Client: How does a small helical binder grip a surface where oily leucine and phenylalanine side chains sit beside polar and charged ones? My target is a bacterial DUF3703 domain-containing protein.

Target sequence: MNKTLEDAFENEMSLGKFFYFSADFINSFSHFERAHVLGQRYVIPHTRTHFWMLRIGIKRRDLKEIVGQLFRIPVGMIGSAIGIVPTGNTGGSNVNALLKMKIPMDLQKTIDGDK

Starting minibinder: SIERQRRLFAQPKKKLKEYEAELKDAEESGALSEAAVEEKRELVKEFRKIYRNVKRTLEALEAAQ

Predicted structure:
């Protein structure tokens, strides 16, 4: 992960954590979705995003999210490790785990700027 | 965008000030257990890290203008 991509990823992670500790789980999840898109090709960043989505699911008592994230953590780790990921997937249980999705323009610019 | 990041930066900044004030009050009052005060210290520490990262990103966007 180059410096520019890493900084963008950590910015979204930090904002996700901010909203999580502020009990604003809608905005928290949205930022972790953006982080997921940015970090999905890398095992550790990808797994970090799913872990936080799981934590949100637990705080919200959202069984669908909890179960979905327990599935996505090991599956996502394997996918990133072997280089097979559904590009643009936001990572939440509200979307198909294997679905390619459009990447928001601001995130696409950051990914395209990768050295 | 830079405008979006500016709005996002304002929120961690405000919340950090609130948590720092709460920690100061807890330390001065002596009303909370040592464990509760330490929990507040850890929260403030996490928010300082968040604030720095969000601020750093805003500064980078402004420099690229």
């Amino acid at each position: 992960m180059n410096k520019t991509l890493e900084d963008a990823f950590e910015n979204e992670m930090s904002l996700g954590k901010f909203f999580y500790f502020s009990a604003d789980f809608i905005n928290s999840f949205s930022h972790f979705e953006r982080a997921h898109v940015l970090g999905q090709r890398y095992v550790i960043p990808h797994t970090r995003t799913h872990f936080w989505m799981l934590r949100i699911g637990i705080k919200r008592r959202d069984l669908k999210e909890i179960v979905g994230q327990l599935f996505r953590i090991p599956v996502g780790m394997i996918g990133s490790a072997i280089g097979i990921v559904p590009t643009g997937n936001t990572g939440g249980s509200n979307v198909n785990a294997l679905l390619k999705m459009k990447i928001p323009m601001d995130l696409q610019k950051t990914i395209d700027g990768d050295k | 965008s830079i405008e979006r990041q500016r709005r996002l930066f304002a929120q961690p900044k405000k919340k950090l000030k609130e948590y720092e004030a709460e920690l100061k009050d807890a330390e001065e009052s002596g009303a909370l257990s040592e464990a509760a005060v330490e929990e507040k210290r850890e929260l403030v520490k996490e928010f300082r890290k968040i604030y720095r990262n969000v601020k750093r990103t805003l500064e980078a966007l402004e420099a690229a203008q």

Consultant: It has to cover the oily groups without stranding polar ones away from water. Here, two binder helices face a helical site. The structures and outcomes I describe are computed, so they are plausible but untested by experiment. Each mutant is compared with the working design, the best so far.

Client: What does binder mutation Gln11→Asn do?

Consultant: It is predicted to diminish binding greatly. Gln11, in the first helix, rests against target Phe18 and Phe19. Asparagine is one carbon shorter and may not reach them; the mutant has no reliable placement.

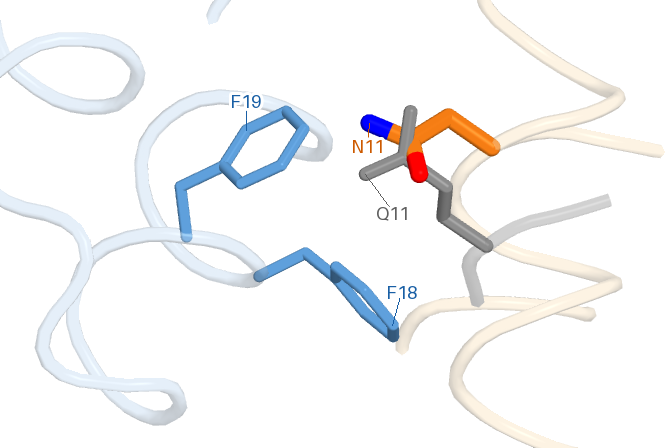
Gln11→Asn, with the old side chain gray, the new one orange, and target Phe18 and Phe19 blue. These views use one predicted model apiece and draw its polar contacts as dashes; only those that persist from model to model count as bonds in the text.

Client: And the larger Gln11→Trp?

Consultant: Predicted binding diminishes, though less severely. Tryptophan could in principle stack against those target rings, but no convincing complex emerges. Its rigid bulk may fit poorly.

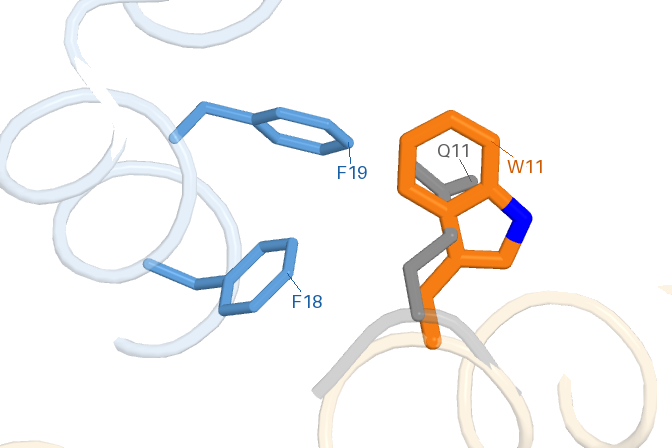
Gln11→Trp beside target Phe18 and Phe19.

Client: What about Lys49→Glu, in the second helix?

Consultant: This is predicted to boost binding greatly, and it enters the working design. The lysine has no lasting contact, and glutamate only grazes target Ser14. Elsewhere, binder Glu46 gains a salt bridge to target Lys17 and binder Asn53 settles against target Glu10, while binder Gln11 leaves target Phe19. The charge reversal may help this helix approach Lys17.

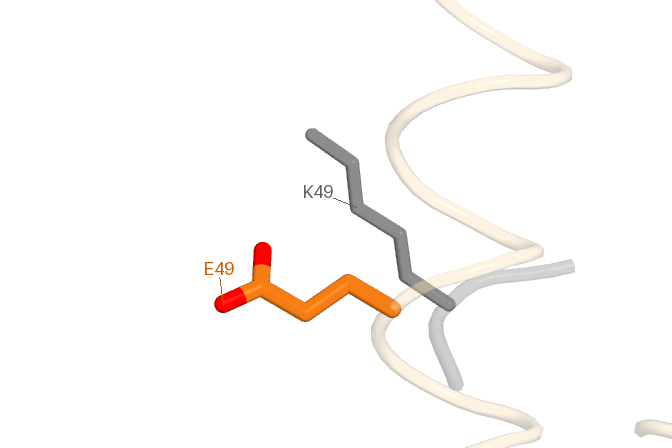
Lys49→Glu, with no target residue near enough to show.

Client: Suppose Leu8→Gln comes with Thr57→Ile?

Consultant: The pair is predicted to diminish binding sharply. Binder Leu8 covers target Leu15 and Phe19, and binder Thr57 meets target Asn11; afterwards, the docking is uncertain. Putting a polar group against oily residues could hurt, as could the reverse.

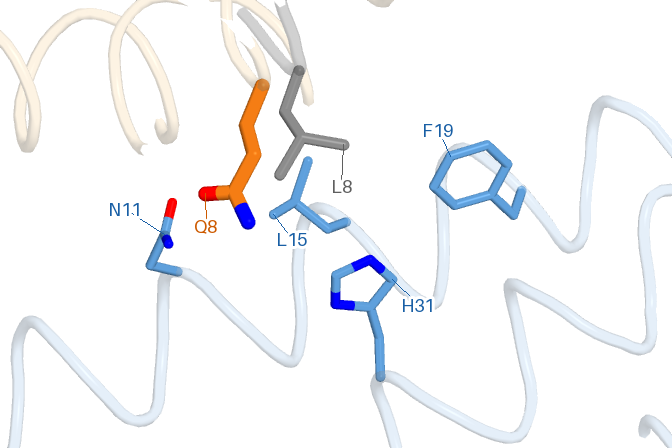
Leu8→Gln among target Asn11, Leu15, Phe19 and His31.

Client: How does Val54→Gln fare?

Consultant: Expected binding is greatly diminished. This second-helix valine lies against target Leu15, and the mutant finds no dependable fit. A longer, polar side chain probably suits that close hydrophobic contact badly.

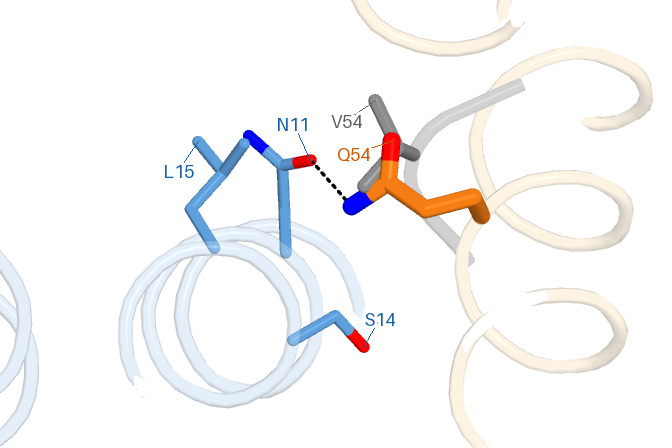
Val54→Gln near target Asn11, Ser14 and Leu15.

Client: And Phe47→Tyr with Glu59→Arg?

Consultant: Together they are predicted to boost binding, and both are kept. Binder Phe47 touches target Phe18 and Phe21, whereas tyrosine here retains only Phe18. Position 59, further along the second helix, makes no stable contact either way. These contacts don't explain the gain, and neither mutation can be credited alone.

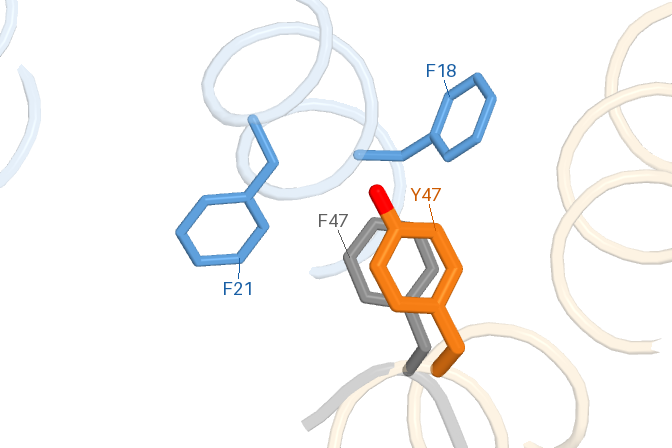
Phe47→Tyr with target Phe18 and Phe21.

Client: What happens with Asn53→His?

Consultant: It is predicted to diminish binding steeply. Binder Asn53 leans on target Glu10 and hydrogen-bonds to target Ser14. Histidine leaves the complex ill-defined, perhaps because its ring cannot reproduce the small amide's bonding geometry.

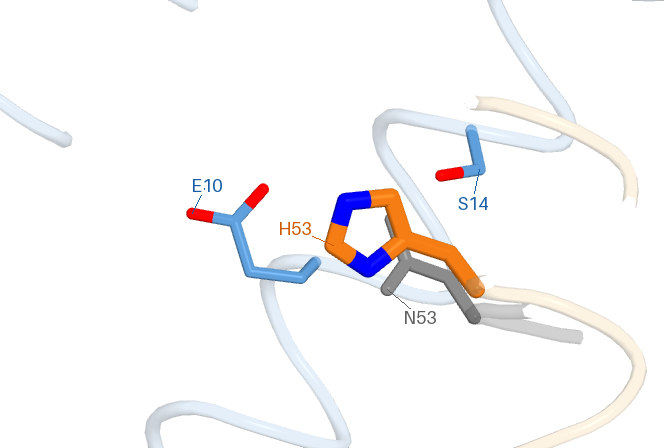
Asn53→His beside target Glu10 and Ser14.

Client: What of Gln5→Met plus Leu8→Ile, in the first helix?

Consultant: Modelled binding diminishes greatly, with no trustworthy arrangement. Binder Gln5 hydrogen-bonds to target Asn11, a role methionine fills poorly. Isoleucine branches nearer the backbone than leucine and may sit differently against target Leu15 and Phe19. Either could be responsible.

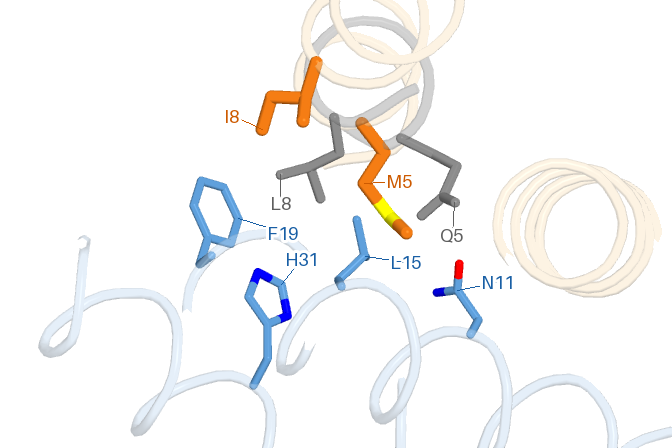
Gln5→Met and Leu8→Ile overlaid on the earlier design's pose, with target Asn11, Leu15, Phe19 and His31.

Client: And Gln5→Ser with Gln11→Leu?

Consultant: That combination is predicted to diminish binding. Leucine reaches target Phe19 as well as Phe18, but serine merely brushes target Asn11, losing the hydrogen bond. Binder Tyr47 gains a hydrogen bond to target Ser22, and binder Val54 and Thr57 pick up target Ser14 and Asp7, respectively. Meanwhile, binder Leu8 loses target Phe19, binder Ile50 loses target Ser14, and the salt bridge to target Lys17 breaks. The losses apparently outweigh the gains.

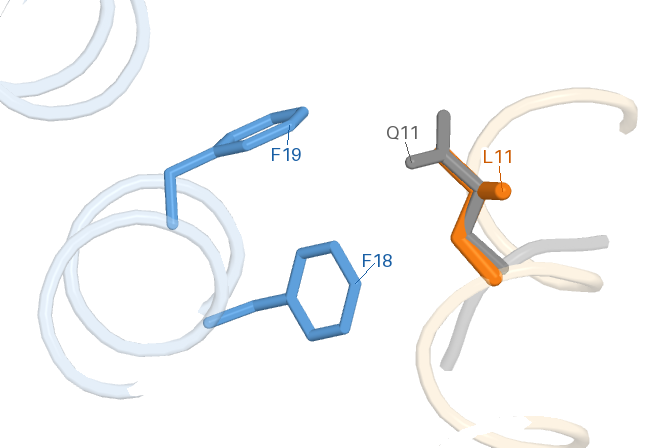
Gln11→Leu next to target Phe18 and Phe19.

Client: How about Asn53→Ile with Arg56→Asp?

Consultant: They are predicted to diminish binding severely, and the binder's position becomes unclear. Isoleucine cannot supply the hydrogen bond to target Ser14. Binder Arg56, although near target Lys3, forms a salt bridge with target Asp7, which aspartate would probably repel. The two effects can't be separated here.

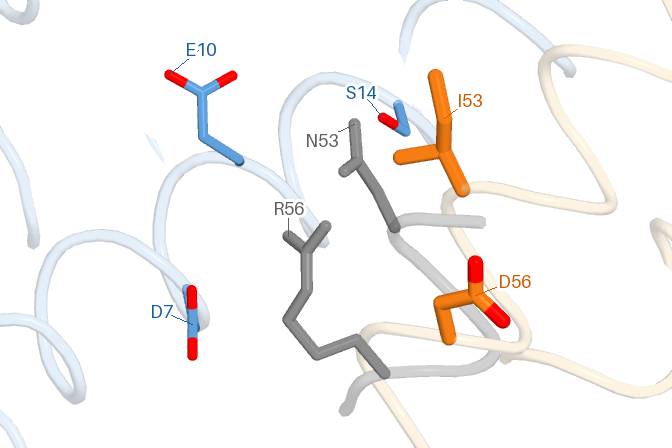
Asn53→Ile and Arg56→Asp with target Asp7, Glu10 and Ser14.

Client: What does Glu34→Pro do?

Consultant: Predicted binding is essentially unchanged, so Glu34 stays. Neither residue holds onto the target. Proline often disrupts helices, but may be tolerated this near the start of the second.

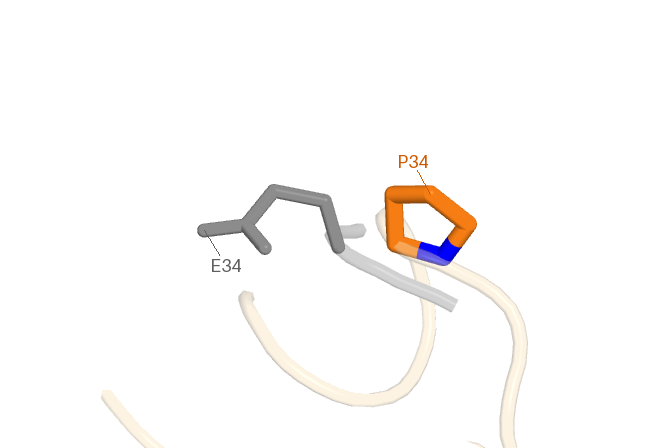
Glu34→Pro, with no target residue in range.

Client: And Gln11→Val with Ile50→Ala?

Consultant: This mutant is predicted to diminish binding greatly. Binder Gln11 and Ile50 meet target Phe18 from different helices, and Ile50 also touches target Ser14. No clear binding mode remains, possibly because the shorter side chains leave that ring uncovered.

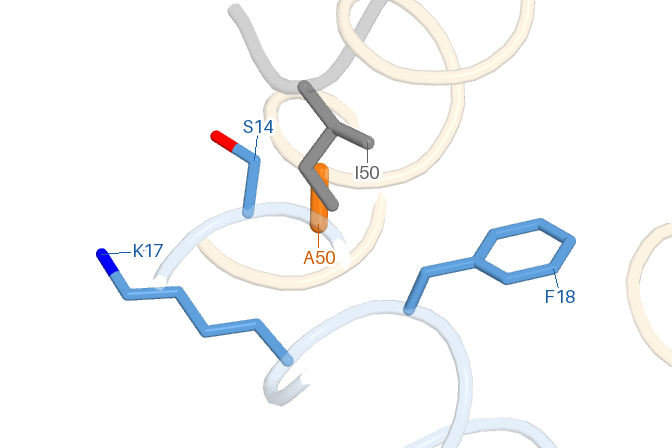
Ile50→Ala near target Ser14, Lys17 and Phe18.

Client: What about Ile50→Trp, together with Glu49→Asp?

Consultant: Computed binding is sharply diminished, and the mutant cannot be placed with confidence. Tryptophan may crowd the space isoleucine fills against target Ser14 and Phe18, though shortening binder Glu49, at the rim by Ser14, could contribute.

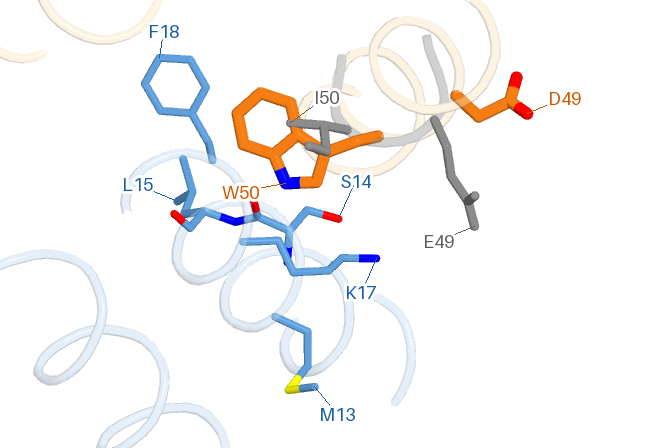
Ile50→Trp and Glu49→Asp overlaid on the earlier design's pose, with target Met13, Ser14, Leu15, Lys17 and Phe18.

Client: And Glu49→Asp alone?

Consultant: It is predicted to diminish binding, but less than the pair, suggesting that tryptophan adds its own penalty. Both acids only skim target Ser14, so contacts don't account for the drop. Reach may matter as well as charge.

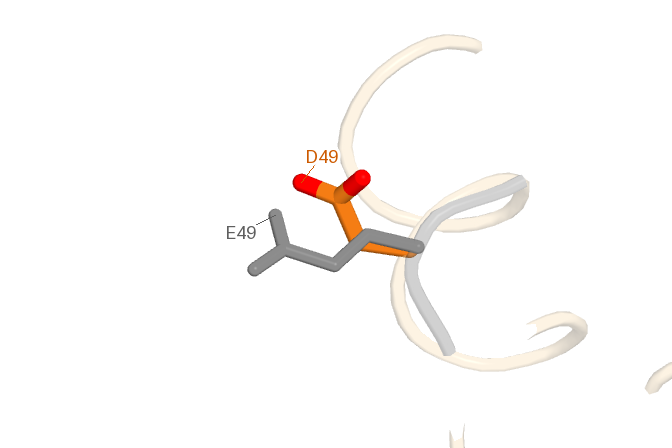
Glu49→Asp, with no target residue close enough to draw.

Client: What comes of Ile2→Val?

Consultant: It is predicted to boost binding and joins the working design. Neither side chain, at the start of the first helix, steadily touches the target, so the contacts offer no explanation.

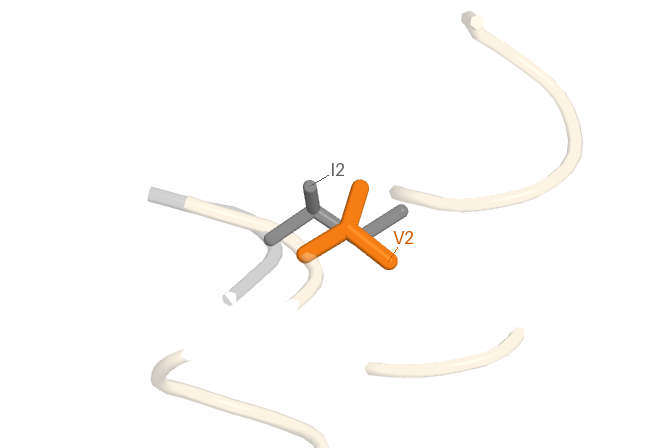
Ile2→Val, with no target residue nearby.

Client: How does Val54→Trp compare?

Consultant: It is predicted to diminish binding greatly. Valine's contact with target Leu15 gives way to an uncertain complex. As with glutamine, the replacement is probably too large.

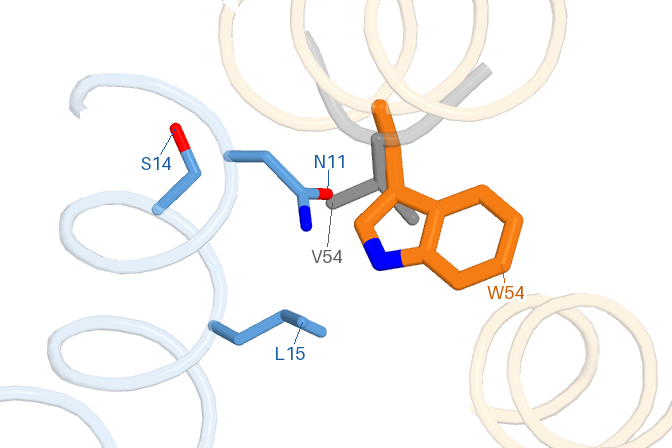
Val54→Trp overlaid on the earlier design's pose, with target Asn11, Ser14 and Leu15.

Client: And Val54→Thr?

Consultant: Expected binding holds about level, and valine stays. Threonine keeps the contact with target Leu15, while binder Gln11 regains target Phe19. Since threonine has valine's shape but carries a hydroxyl, compactness seems to matter more here than strict hydrophobicity.

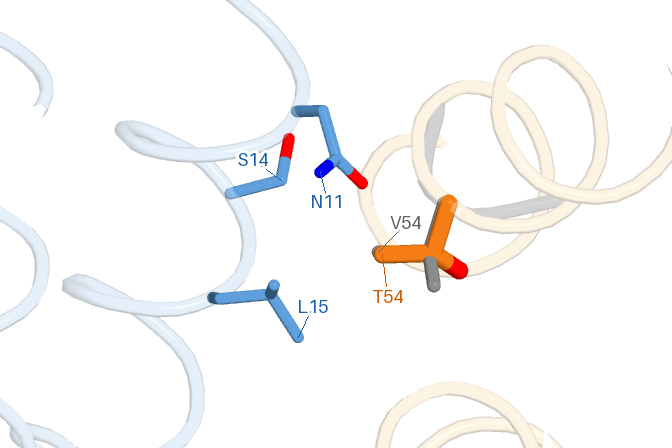
Val54→Thr beside target Asn11, Ser14 and Leu15.

Client: Which design comes out best overall?

Consultant: The one carrying Ile2→Val, Phe47→Tyr, Lys49→Glu and Glu59→Arg. Together they are predicted to boost binding greatly over the start, with a confidently modelled interface.

Final sequence: SVERQRRLFAQPKKKLKEYEAELKDAEESGALSEAAVEEKRELVKEYREIYRNVKRTLRALEAAQ

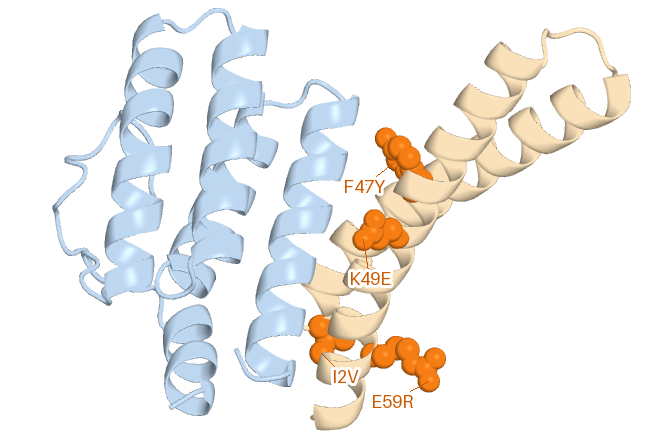
The final complex, with the target pale blue, the binder pale orange and side chains that differ from the start as orange spheres.

Client: So what does this target want from a binder?

Consultant: The predictions favor close-fitting cover for its hydrophobic patch. Binder Leu8 lies over target Leu15 and Phe19, and a compact valine or threonine at 54 also meets Leu15. Binder Gln11, Pro12, Lys15, aromatic Tyr47 and medium-sized Ile50 surround target Phe18, with the last two also reaching target Phe21 in the final complex.

Around that patch, they favor matched polar partners: binder amides Gln5 and Asn53 hydrogen-bond to target Asn11 and Ser14, binder Glu46 and Arg56 pair with target Lys17 and Asp7, and binder Thr57 rests on target Asn11. At binder position 49, glutamate is preferred to lysine or aspartate despite scarcely making contact.

They argue against long or bulky residues at binder position 54, asparagine or tryptophan at 11, and histidine at 53. Less certainly, because the evidence comes from paired mutations, they discourage resizing Ile50, replacing Leu8 or Gln5, and reversing the charge of Arg56.